The target is an HTH LytTR-type domain-containing protein from Bacteroidales, and the sequence used here may represent just one of its domains.

Target sequence: MERYLIIKTRDELLRIKIGQILYFEADRNYTKLLLSNGIQFTFAINIGKIEELLETQVAGSNAILMRVGKSHIINKNHILQINLPKQKLLLLMQDGKPKELVISKDPLKILKETLEKEMRKPEEPKVVTE

The site of interest spans helices, strands and loops, and mixes hydrophobic side chains with polar and charged ones. The binder is a helical miniprotein of 77 residues.

Starting binder: QEEDEDVSSEELSRLLPEVEEYPEEDRREFWREFKRRLQRELGGEDFNNQFIDFRDKARLFRRVFRRFKRRKRREAQ

Co-folded model of the target and the binder:
Amino acid sequence: MERYLIIKTRDELLRIKIGQILYFEADRNYTKLLLSNGIQFTFAINIGKIEELLETQVAGSNAILMRVGKSHIINKNHILQINLPKQKLLLLMQDGKPKELVISKDPLKILKETLEKEMRKPEEPKVVTE
Amino acid sequence: QEEDEDVSSEELSRLLPEVEEYPEEDRREFWREFKRRLQRELGGEDFNNQFIDFRDKARLFRRVFRRFKRRKRREAQ
Repeated sequence: MERYLIIKTRDELLRIKIGQILYFEADRNYTKLLLSNGIQFTFAINIGKIEELLETQVAGSNAILMRVGKSHIINKNHILQINLPKQKLLLLMQDGKPKELVISKDPLKILKETLEKEMRKPEEPKVVTE
Repeated sequence: QEEDEDVSSEELSRLLPEVEEYPEEDRREFWREFKRRLQRELGGEDFNNQFIDFRDKARLFRRVFRRFKRRKRREAQ
């Protein structure tokens, strides 16, 4: 199923396939977008606004894209490795080459815990019957 | 160790640098093969558009890398 994010600025209109997003990264008053094919865009839109656009435009975007700390929105489907001691996140680009990000330990730990819940958690909610 | 077992974070941290020890051309070959297998075995023309379990990616990486290492050893003989 193809899902798109539309980013409209004063001078541009971009229509971006969600699956092509590798990450967003905050850079002061701008947000950088890296696509999995290596193409990069820079928007004069803060990353919190990008998160809002995803939530309003793309039903279920949080299954694929996750806010990580103050500075990143990461595509979880591209993750190959989370390295807490080294504070590194390794993402797969479209050509297969890895892209490395440096992310602070606390947000990286939250990401790791989130992925572990999604992979396998044996605990099920207790069902209450009347 | 076992092909069906999950790849631990420690094991993946050992294996990934091993790829970097190969010449650039070999590294490109490996990553291209891994991408091809990821697309074929895990169900996507563009794996960017489909949810792919992190554990399945790591197991596939280990399997492809083991085969790649064997091939390079044979080529060196």

All structures and outcomes described here come from computer predictions assessed at the interface, and none is measured. Each mutant is built on the best design so far, called the incumbent, and compared with it.

The first mutant, Phe47 to Met in a binder loop, is set against the starting design, and its predicted binding is indistinguishable. An aromatic ring gives way to a flexible hydrophobic chain, but neither design is placed reliably on the target, so there are no trustworthy contacts to compare. The starting design remains the incumbent.

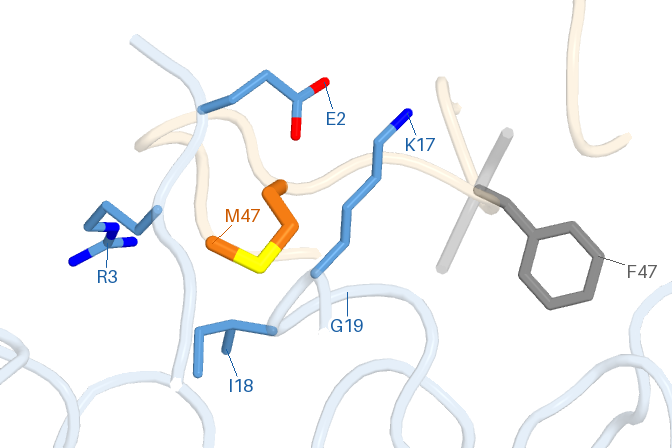
Phe47 to Met near target Arg3, Lys17 and Gly19, with the old binder overlaid on the new pose, the old side chain gray, the new one orange and target residues blue. Only one of the repeated predictions is pictured each time, with dashes for its possible hydrogen bonds; the text follows the consensus of the predictions, so the two can differ.

The next swap is Ser13 to Asn, in the binder's second helix, and the modelled hold is neither tighter nor looser. The polar side chain grows, the binder's placement stays uncertain, and the swap is dropped.

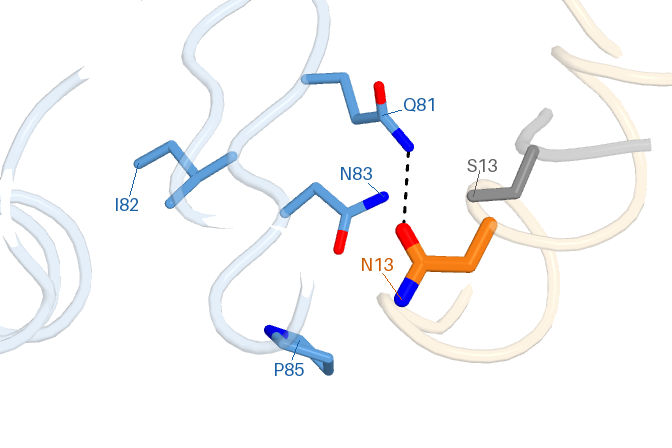
Ser13 to Asn, with target Gln81, Ile82, Asn83 and Pro85.

Swapping Asp53 to Asn in a loop and Phe61 to Tyr in the fourth helix weakens predicted binding. One swap removes a charge and the other adds a hydroxyl, but without a dependable pose or separate mutants, neither can be blamed.

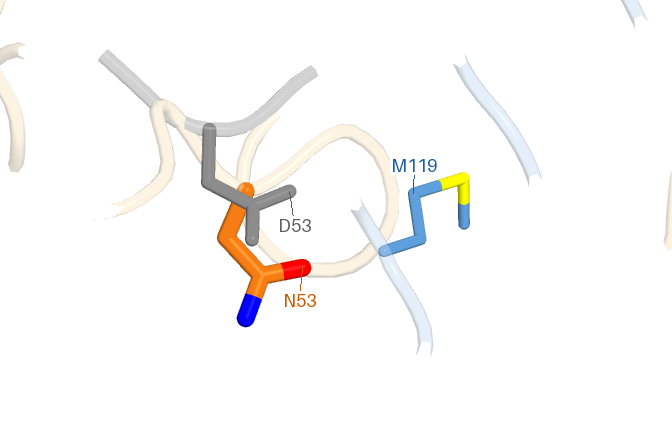
Asp53 to Asn, with target Met119.

A mutant combining Leu16 to Gln in the second helix with Phe54 to Ile in the fourth is compared with the incumbent, and its computed binding is inferior. Both swaps reduce hydrophobic surface, though the poses are too uncertain to show whether that is the cause.

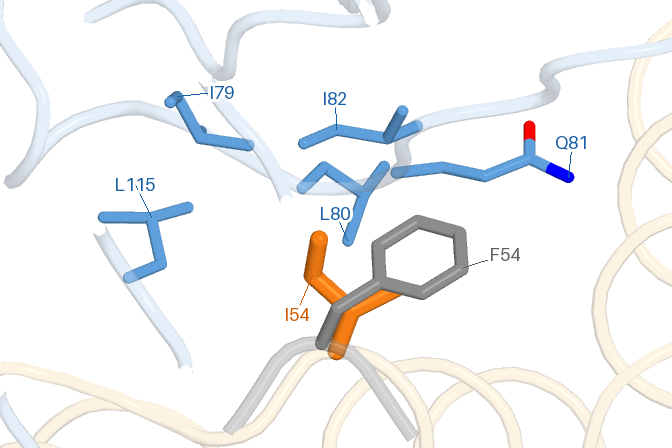
Phe54 to Ile, with the old binder overlaid on the new pose beside target Ile79, Leu80 and Leu115.

With Leu12 to Phe in the second helix and Phe47 to Val in the loop, the predicted hold is looser. One hydrophobic side chain grows while another shrinks, and no settled interface is available to explain the loss.

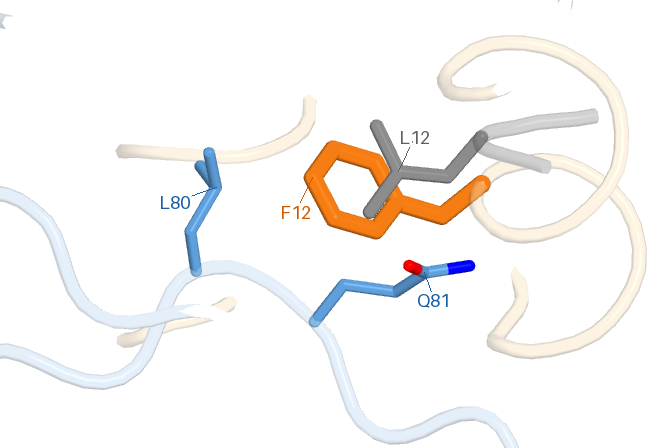
Leu12 to Phe, with target Leu80 and Gln81.

Trp31 to Thr in the third helix, together with Gln50 to Leu in the loop, weakens modelled binding. Threonine is much smaller than tryptophan and less suited to a helix, but the binder still lacks a clear placement, and either swap could be responsible.

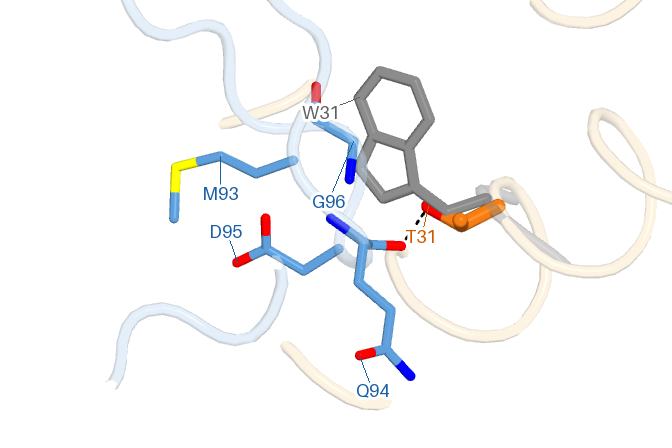
Trp31 to Thr, with the old binder overlaid on the new pose beside target Met93 through Gly96.

The mutant carrying Lys35 to Ala in the third helix and Arg55 to Tyr in the fourth is predicted to bind about as well as the incumbent. Removing these positive charges leaves the docking unresolved, and the starting design stays in place.

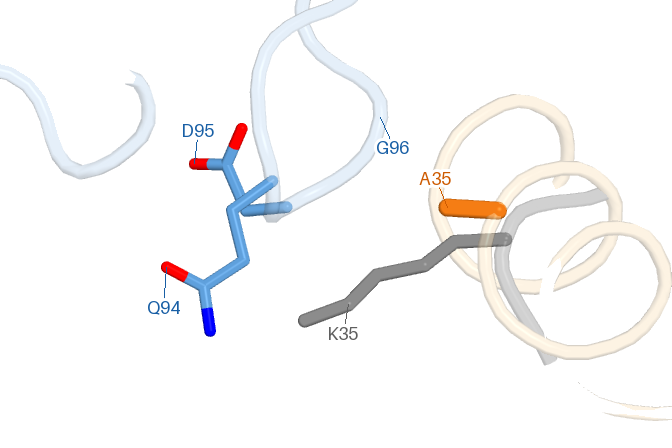
Lys35 to Ala, with target Gln94, Asp95 and Gly96.

Next come Trp31 to Tyr and Gln50 to Asn, and the computed hold is tighter. The binder now takes up a defined position. Its Tyr31 rests against target Gly96, Lys97 and Pro98, while its Asn50 only grazes target Asn77. Glycine leaves the backbone exposed and proline offers a nonpolar ring, both plausible partners for a flat aromatic side chain. Still, the swaps arrive together, so the gain belongs to the pair. Both are carried forward in the new incumbent.

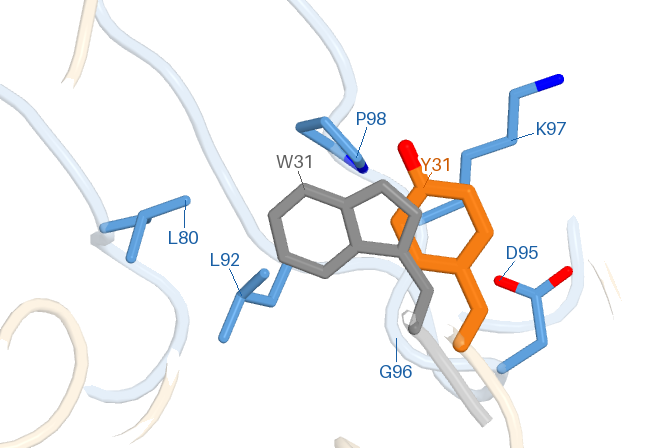
Trp31 to Tyr, with target Leu92, Gly96, Lys97 and Pro98.

Lys35 to Tyr in the binder greatly strengthens predicted binding. The lysine lies against target Gln94 and Asp95 and hydrogen-bonds to the Gln94 backbone. The tyrosine instead hydrogen-bonds to target Ser36 and fits against Ser36, Leu92, Met93 and Gln94. A broad ring with a polar tip seems well matched to this partly hydrophobic patch.

The whole binder also shifts. Its Leu16 now meets target Gln81, its Tyr31 reaches Leu92, and its Arg32 touches Asp95. In exchange, binder Ser9 and Leu12 lose their contacts with Gln81, and Tyr31 leaves Lys97. Some of the gain may therefore come from the new seating. This mutant becomes the incumbent.

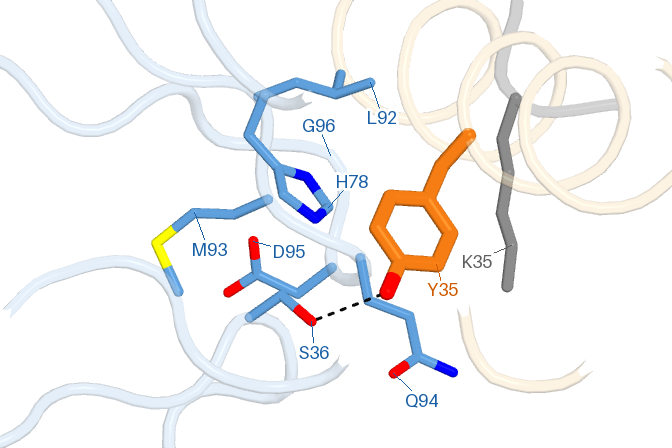
Lys35 to Tyr, with target Ser36, Leu92, Met93 and Gln94.

When the Arg32 to Lys mutant is set against this incumbent, its modelled binding is indistinguishable. From the third helix, arginine touches target Asp95 and hydrogen-bonds to its backbone. Lysine keeps the contact without the hydrogen bond, which suggests that the bond adds little. Arg32 stays.

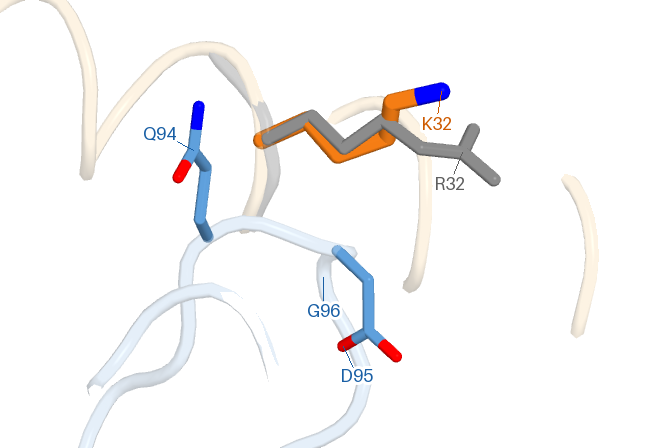
Arg32 to Lys, with target Gln94, Asp95 and Gly96.

With Tyr31 to Val, the predicted hold is far looser. Tyrosine spans target Leu92, Gly96 and Pro98, whereas valine touches Leu92 and Gln94. The pose moves, separating binder Tyr35 from target Ser36 and costing binder Arg32 its packing against Asp95. New contacts form from binder Phe47, Asn49 and Phe51 to target Asn77, Arg3 and Leu115, respectively, but evidently do not compensate. The Tyr31 ring probably both covers the target loop and helps position its neighbours, and it is retained.

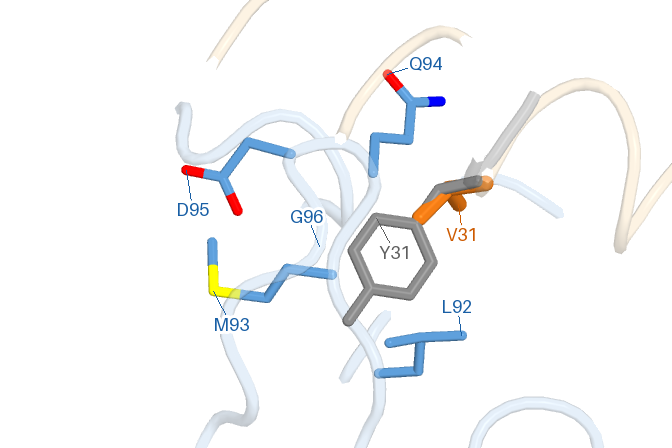
Tyr31 to Val, with the old binder overlaid on the new pose beside target Leu92, Gln94 and Gly96.

Pairing Ser13 to Asn with Asn48 to Pro in the loop sharply weakens computed binding. Locally, both seem to gain. Ser13 only brushes target Gln81, whereas Asn13 hydrogen-bonds to it. Asn48 skims target Met1 and Glu2, whereas Pro48 sits against Gly19 and makes a backbone hydrogen bond to Asn77.

Elsewhere, however, binder Tyr35 loses its hydrogen bond and packing with target Ser36, and binder Asp46 no longer rests against Lys17. Proline's rigid backbone may reshape the loop, although neither swap is tested alone on this incumbent. The mutant is discarded, and it shows why contacts far from a swap need checking too.

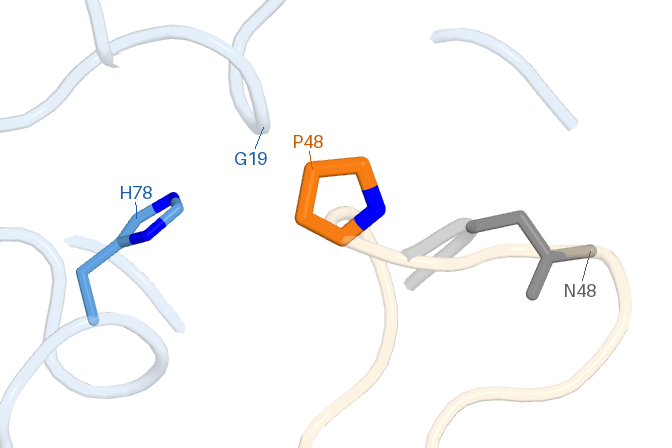
Asn48 to Pro, with the old binder overlaid on the new pose beside target Gly19 and His78.

The Arg32 to Val mutant comes out about level with the incumbent in predicted binding. Valine gives up the positive charge and the hydrogen bond to the backbone of target Asp95, yet still touches that residue. Taken with the lysine result, this suggests that simple contact is enough here. The incumbent is unchanged.

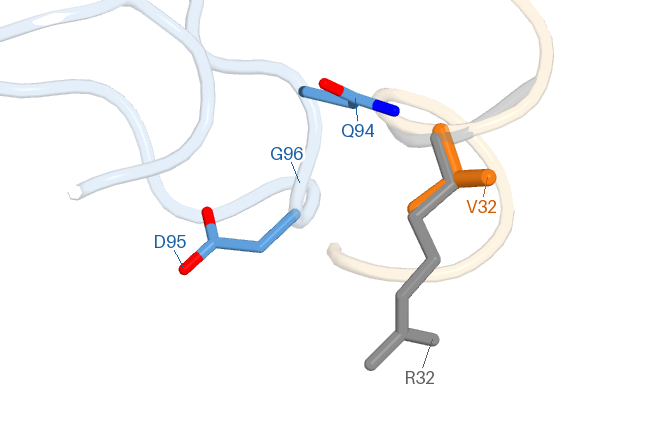
Arg32 to Val, with target Gln94, Asp95 and Gly96.

After Arg28 to His, also in the third helix, the modelled hold is neither tighter nor looser. Arginine forms a salt bridge with target Asp95, hydrogen-bonds to its backbone and touches Gly96, but it also lies near the like charge of Lys97. Histidine simply rests against Gly96 and Lys97. Lost attraction and relieved repulsion may roughly cancel, and the swap is not kept.

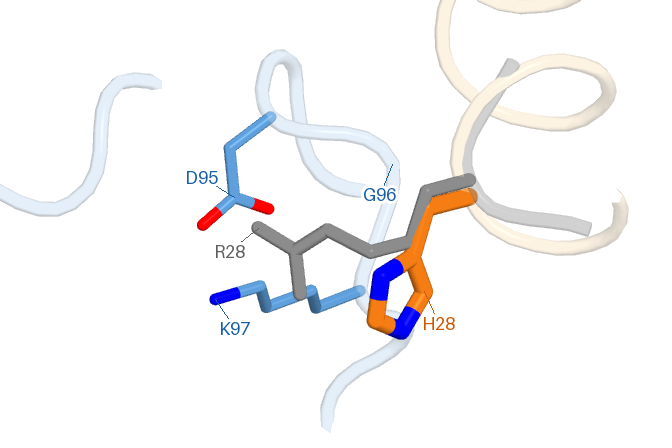
Arg28 to His, with target Asp95, Gly96 and Lys97.

Arg55 to Glu in the fourth helix leaves predicted binding essentially as it is. Either side chain leans on target Met119, so the contact probably depends more on the carbon chain than on the charge at its end. Binder Asn48 gains a hydrogen bond to the backbone of target Arg3, with no clear benefit. Arg55 remains.

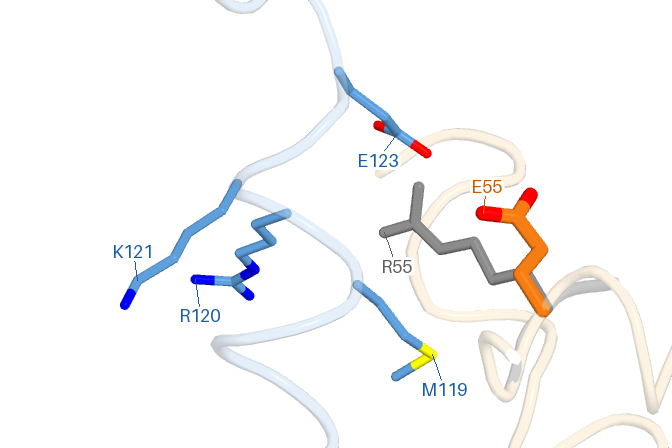
Arg55 to Glu, with target Met119, Arg120, Lys121 and Glu123.

Set against the incumbent, the Phe61 to Ile mutant has far inferior computed binding. Phenylalanine reaches from the fourth helix to target Leu80, while isoleucine finds no lasting contact with the target. Binder Phe54 also comes away from target Ile79. Since both side chains are hydrophobic, the ring's reach and shape are likely what matter. Phe61 is kept.

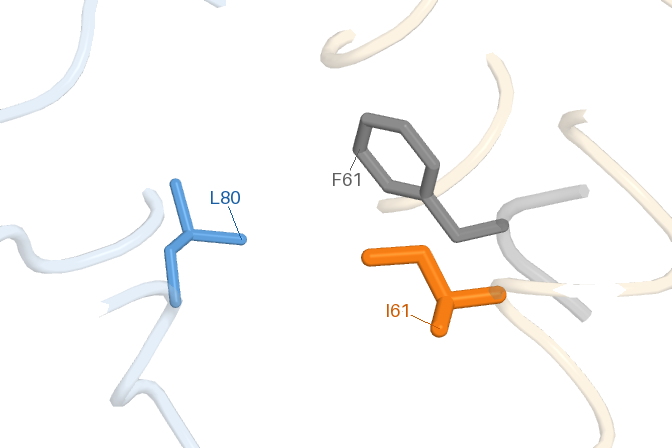
Phe61 to Ile, with target Leu80.

The best design overall is therefore the one carrying Trp31 to Tyr, Gln50 to Asn and Lys35 to Tyr. It is predicted to bind far better than the start, and its interface is modelled with confidence.

Final binder: QEEDEDVSSEELSRLLPEVEEYPEEDRREFYREFYRRLQRELGGEDFNNNFIDFRDKARLFRRVFRRFKRRKRREAQ

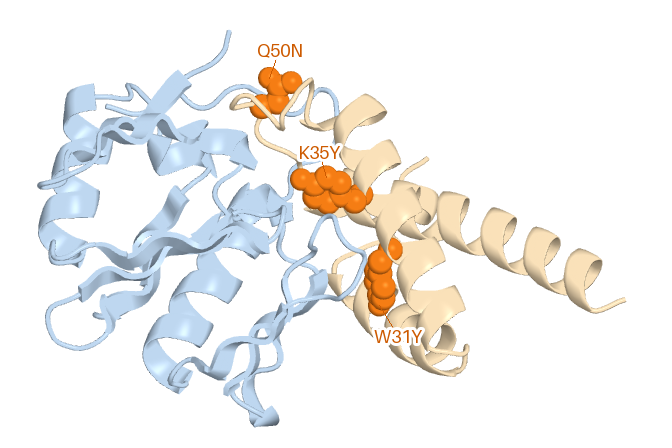
The final complex, with the target pale blue, the binder pale orange and the side chains that differ from the start as orange spheres.

For this target, the predictions favor aromatic side chains on the binder's third helix, facing the target stretch from Leu92 to Pro98. Tyrosine is favored at position 31, where it covers Leu92, Gly96 and Pro98, and at position 35, where it combines packing with a hydrogen bond to Ser36. On the fourth helix, they favor phenylalanine at position 61 against target Leu80. Binder Leu12, Leu16, Phe34 and Phe54 add hydrophobic contacts. Polar support comes from binder Asp46 pairing with target Lys17, the backbone of binder Asn50 and Ile52 bonding to Asn77, and binder Lys57 bonding to the nearby target backbone, though these supporting roles are not tested individually.

Binder positions 28, 32 and 55 tolerate the swaps tried, even changes of charge. The predictions argue against small branched side chains at positions 31 and 61, and against swaps that gain local contacts while pulling binder Tyr35 away from target Ser36.